Side-chain swaps in a minibinder against RlpA

The starting design is a helical minibinder of 71 residues, and the modelling finds no settled way for it to sit on its target, the probable endolytic peptidoglycan transglycosylase RlpA from bacteria. All structures and binding effects here are computed, not measured.

Target sequence: MYQFYETGNGSWYGKELHGRATASGERFNMNEYTAAHKYLPFGTIVEVTNINTGKMVTARINDRGPFRHGRVLDLSSKAFSAIANTSQGVIPMEIRIVSYPQLSTQ

Starting binder: MPPITPEESERDLADYLGYVDRIISDPRLPGYKRAIIRRKLRAFLAAVAATDDPYEVDMRIRGLAAEIAQL

Modelled complex:
Amino acid sequence: MYQFYETGNGSWYGKELHGRATASGERFNMNEYTAAHKYLPFGTIVEVTNINTGKMVTARINDRGPFRHGRVLDLSSKAFSAIANTSQGVIPMEIRIVSYPQLSTQ
Amino acid sequence: MPPITPEESERDLADYLGYVDRIISDPRLPGYKRAIIRRKLRAFLAAVAATDDPYEVDMRIRGLAAEIAQL
């Protein structure tokens, strides 16, 4: 069982942002398993559980946000679709840390 | 993307400005980075004041957050 981090409402973003630079400098690819979080280091791998269904997905933090009131995470549409229908918009999520990025010794 | 109401947009903007204030108030932030962020914030505030479109405000928040993260 991975380390519990946070619960809260989360959503998704998709084609409107596809190809745009993320806060990490990567380009957003809606078909990759990625997520935005306000504080988690870029490269953090999280396990995200849809609290309503128990479905889970793994995603890599590569962006900042959401800066929407009451929201804790936005998934790529690919990642969100693994745990919910995108028509649901916002779901309650549990976030667990799979791994933090390794610190460079270079 | 889920729709954004004008009321939600105002609340989101206020929350984001609080987040930026926490960044620039951190005593560990180098002064030259703080100055850059303040200039970007002034331009951001002017731009969001010039629009009533919640989606434009959301996109500008994301853009500023990306710029700050790259400093």

Each candidate carries one or two swaps in the binder and is compared with the baseline, the best design up to that point.

The first candidate is Y16F, in helix 1, where the tyrosine has no partner we can assign without a reliable pose. Predicted binding is stronger, and this becomes the baseline. The binder now takes up a defined position, with F16 against target F67. The swap removes only a hydroxyl, so a wholly nonpolar ring probably suits that aromatic neighbour better.

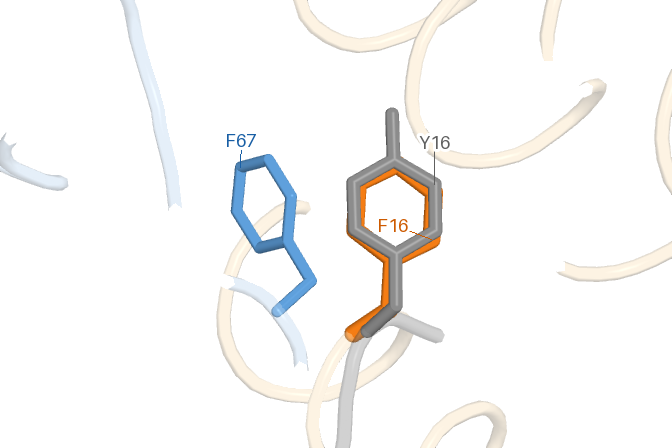
Y16F beside target F67, with the old side chain in gray, the new one in orange and the target in blue. These views use one predicted model apiece and draw its polar contacts as dashes; the text follows the consensus of the predictions, so the two can differ.

A66L and Q70M come together in helix 3, where A66 rests on target A23 and Q70 hydrogen-bonds to that residue's backbone. The pair is expected to reduce affinity and is dropped. L66 still meets A23, but M70 finds no lasting partner. Binder D15 gains packing on target H69, while binder Y19 loses its bond to target K38 and binder A69 leaves target F42. Either the lost amide or the added bulk could be responsible.

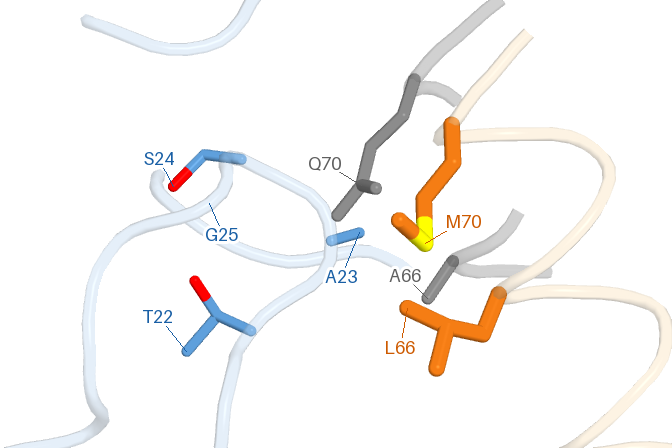
A66L and Q70M with target T22, A23, S24 and G25.

Y19E replaces a helix 1 tyrosine that lies against target K38, Y39 and F67 and hydrogen-bonds to the K38 backbone. Predicted binding is weaker, so the tyrosine stays. The glutamate only grazes Y39, and the binder shifts, picking up contacts with target W12, G89 and F67 but giving up others with H69, F42 and A23. The large ring seems to brace the pose in a way a short, charged side chain cannot.

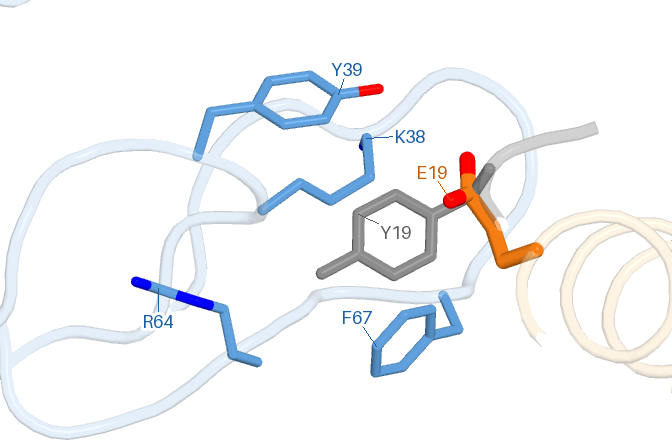
Y19E with target K38, Y39, R64 and F67.

In helix 3, D58F changes an aspartate that only just reaches target R68. This is expected to enhance affinity greatly, and F58 joins the baseline. The ring lies against target L17 and R68. Its neighbours engage too: binder M59 meets target R20, and binder R62 packs against L17 and forms a salt bridge with target D63. The phenylalanine likely covers nonpolar surface that aspartate left unused, helping to seat this stretch of helix.

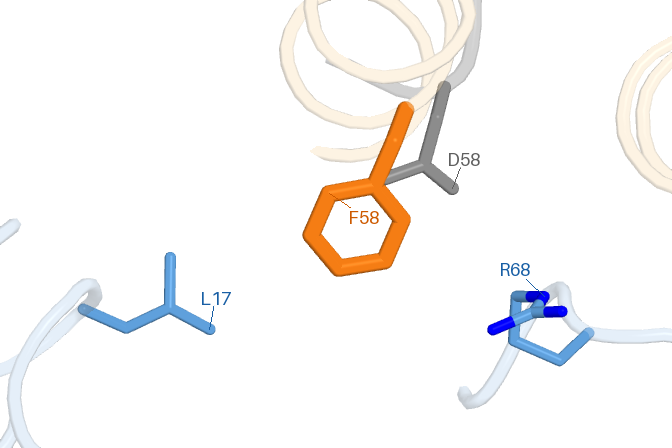
D58F with target L17 and R68.

R62H alters that nearby arginine, which also hydrogen-bonds to the backbone of target A21. Predicted binding weakens, and the baseline is unchanged. Histidine keeps the L17 contact but loses both the A21 bond and the D63 salt bridge. A new bond from binder Q70 to the backbone of target T22 apparently does not make up for them in this setting.

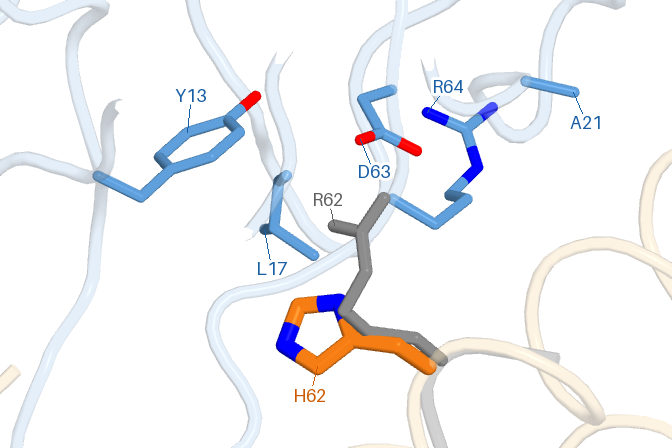
R62H with target Y13, L17, A21, D63 and R64.

At the binder's N-terminus, M1G removes a side chain from a residue that both packs against target E16 and bonds to it through its own backbone. Predicted binding is about the same, and the baseline keeps methionine. Glycine preserves the backbone bond, which suggests that the side-chain packing adds little.

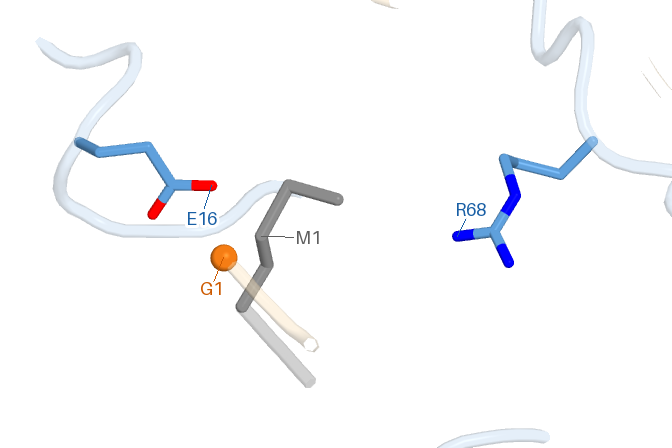
M1G with target E16 and R68.

I24L changes a helix 1 residue that has no persistent contact with the target. Expected affinity is essentially unchanged, and the swap is not kept. Leucine makes no lasting contact either, so this looks like a conservative exchange outside the interface.

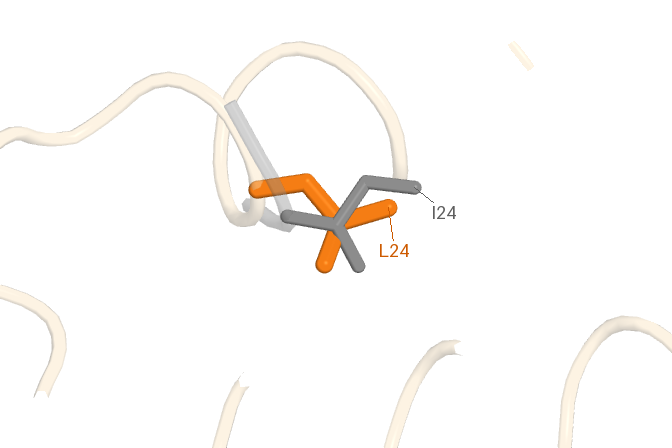
I24L, with no target residue near enough to be drawn.

The next candidate combines F58E and A65S in helix 3, where F58 covers target L17 and R68 and A65 sits against target F67. Predicted binding is much weaker, and neither swap is retained. S65 still touches F67, but E58 hardly reaches R68. Binder I4, R22 and M59 also lose their respective contacts with target R68, Y39 and R20. Returning to an acid at 58 plausibly undoes the earlier gain, although the serine may share the blame.

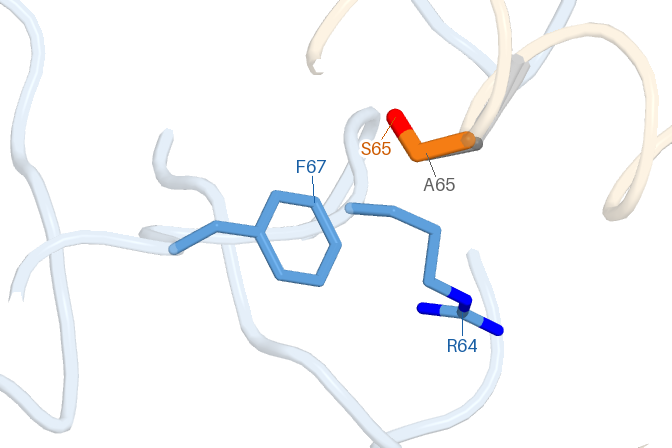
A65S with target R64 and F67.

F16K puts lysine in place of the helix 1 ring that meets target F67. It is expected to reduce affinity sharply, so F16 remains. The binder no longer has a dependable pose from which to read contacts. Together with the starting tyrosine, this suggests that the site tolerates polar groups poorly.

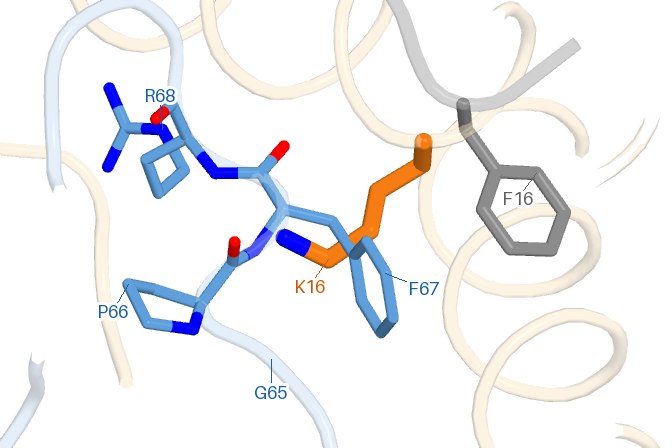
F16K laid onto the baseline pose, with target G65, P66, F67 and R68.

A65G takes away the methyl group with which helix 3 touches target F67. Predicted binding is weaker, and alanine is retained. Glycine makes only glancing contact with the ring. The cost may come from the small gap it leaves, from its lower tendency to form a helix, or from both.

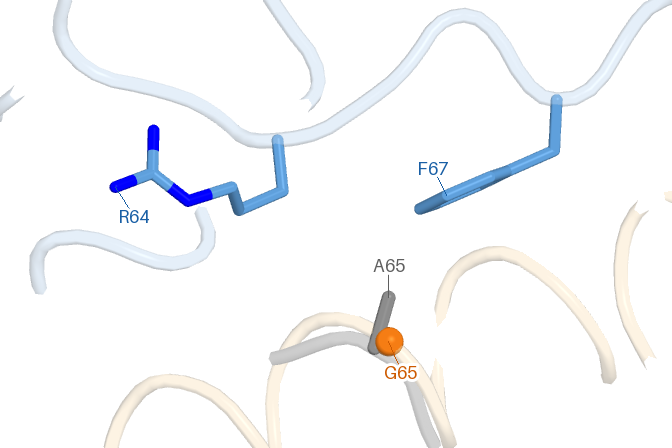
A65G with target R64 and F67.

D12V and F16V are made together in helix 1. Both original residues touch target F67, and D12 also packs and forms a salt bridge with target R68 and hydrogen-bonds to the backbone of target H69. Predicted binding is far weaker, and the pair is discarded. No clear pose survives. Valine can supply neither the aspartate's polar bonds nor the ring's broad surface, though the two effects cannot be separated here.

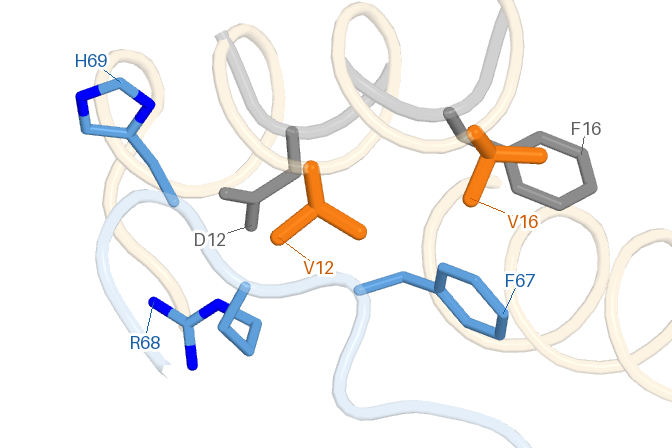
D12V and F16V laid onto the baseline pose, with target F67, R68 and H69.

Back in helix 3, M59Q and A69F replace a methionine lying on target L17 and R20 and an alanine touching target F42. The combination is expected to reduce affinity substantially, and the baseline stands. Q59 trades its packing for a hydrogen bond to R20, and F69 lies against target A23 and R64. Binder Q70 gains a bond to the target T22 backbone, but binder A66 leaves A23 and binder R22 loses target Y39. Lost nonpolar contact at 59 and crowding at 69 are both plausible causes.

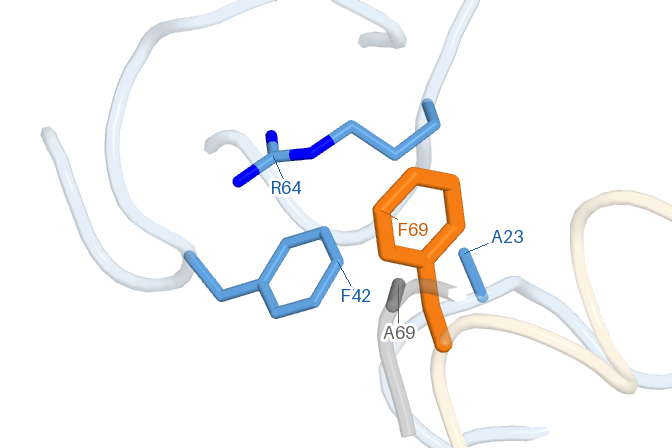
A69F with target A23, F42 and R64.

A65K puts a long, charged side chain where the alanine meets target F67. Predicted binding is much weaker, so A65 stays. The binder cannot be placed with any certainty. Taken with the glycine result, this points to a tight space that suits something about the size of a methyl group.

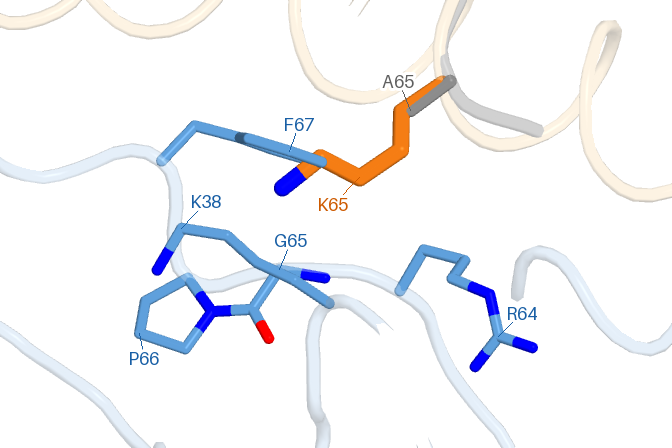
A65K laid onto the baseline pose, with target K38, R64, G65, P66 and F67.

M59E is paired with Q70Y, changing the methionine on target L17 and R20 and the glutamine bonded to the target A23 backbone. A large reduction in affinity is expected, and both are dropped. E59 does form a salt bridge with R20, and Y70 rests on target G25 and bonds to its backbone. However, binder R62 comes off L17 and ends up near the like charge of R20, and binder R22 loses its bond to target Y39. These disruptions probably outweigh the new bonds, with neither swap's share isolated.

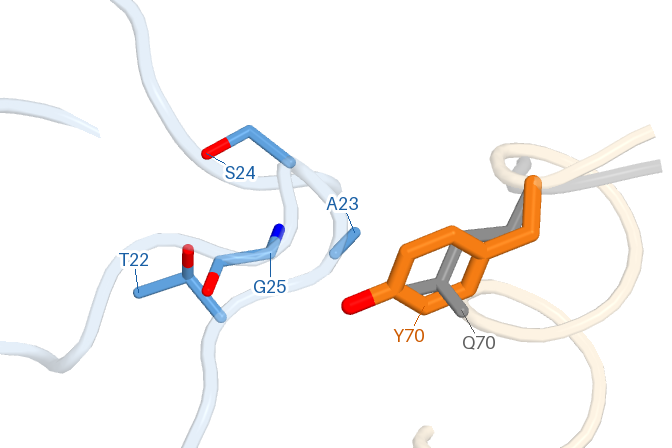
Q70Y with target T22, A23, S24 and G25.

E8W replaces a helix 1 glutamate that forms a salt bridge with target R68. Predicted binding is far weaker, and E8 is kept. Tryptophan lies against R68, but binder I4 and F58 both lose touch with that arginine. The charge pairing likely matters in itself and may also hold R68 where other side chains can pack against it.

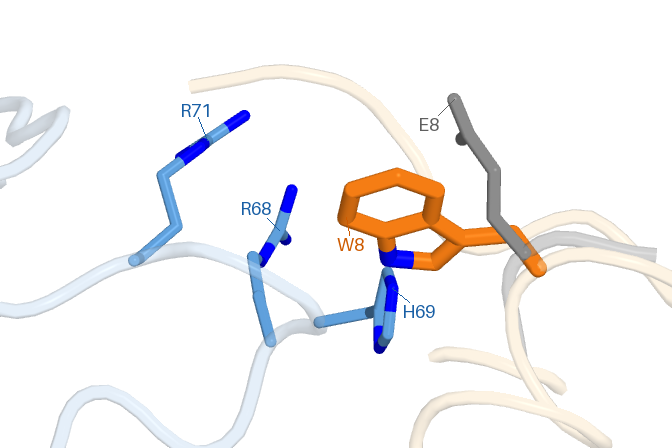
E8W with target R68, H69 and R71.

M1G and R62H are now combined. In the baseline, M1 contacts target E16, while R62 engages target L17, A21 and D63. Together they are expected to enhance affinity, and both enter the baseline. G1 keeps its bond to E16 and adds a backbone-to-backbone hydrogen bond with target W12, while binder P2 settles on target G89. H62 stays on L17 and now hydrogen-bonds to D63, and binder Q70 again bonds to the target T22 backbone. Neither swap helped alone, so the benefit seems to depend on the combination, perhaps through a small adjustment in seating. The contacts do not show how the two sites are coupled.

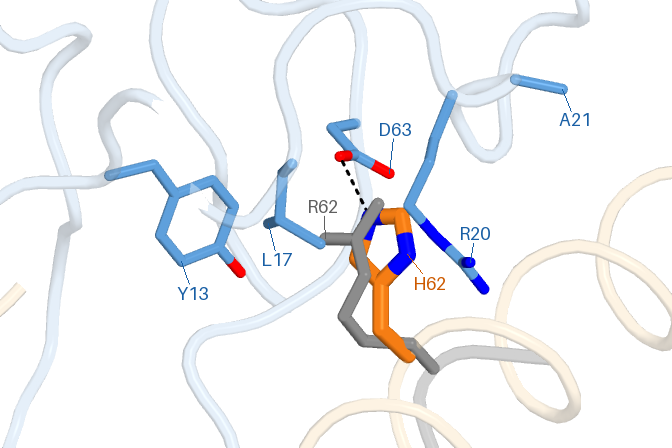
R62H with target Y13, L17, R20, A21 and D63.

That candidate is the best design of the run. It carries M1G, Y16F, D58F and R62H, and its predicted binding is far stronger than that of the starting design, with a well-defined modelled interface.

Final binder: GPPITPEESERDLADFLGYVDRIISDPRLPGYKRAIIRRKLRAFLAAVAATDDPYEVFMRIHGLAAEIAQL

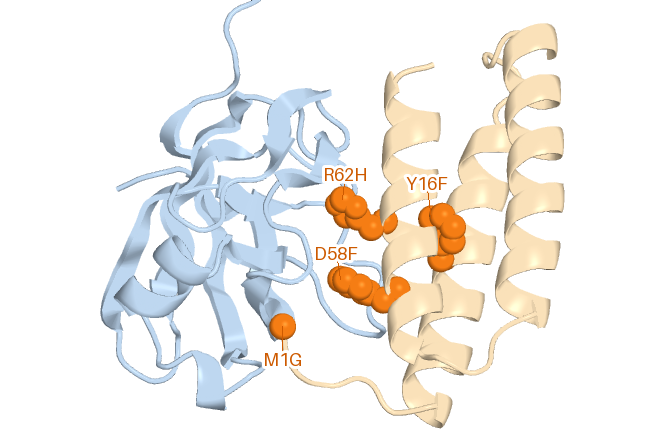
The whole final complex, with the target in pale blue, the binder in pale orange and the side chains that differ from the start as orange spheres.

The predictions favor a binder that surrounds target F67 with well-fitted, largely nonpolar surface: phenylalanine at 16, isoleucine at 61, a small alanine at 65, and tyrosine at 19, which also reaches target K38 and Y39. They favor a second nonpolar patch around target L17, covered by binder F58 and M59, with F58 also meeting target Y13 in the final design. Target R68 is best served by acidic partners, clearly at binder position 8 and probably at 12, while binder D15 and R22 hydrogen-bond to target H69 and Y39. Near target T22 and A23, the preferred design keeps alanines at 66 and 69 and glutamine at 70, although these were only changed in pairs. Histidine at 62 is favored only alongside glycine at 1.

For predicted affinity, the things to avoid are charged side chains at 16, 19 and 65, an acid at 58, glycine at 65, and a bulky ring in place of the salt bridge at 8. The paired swaps also counsel caution with polar residues at 59 and added bulk at the end of helix 3, where new contacts came at the expense of established ones.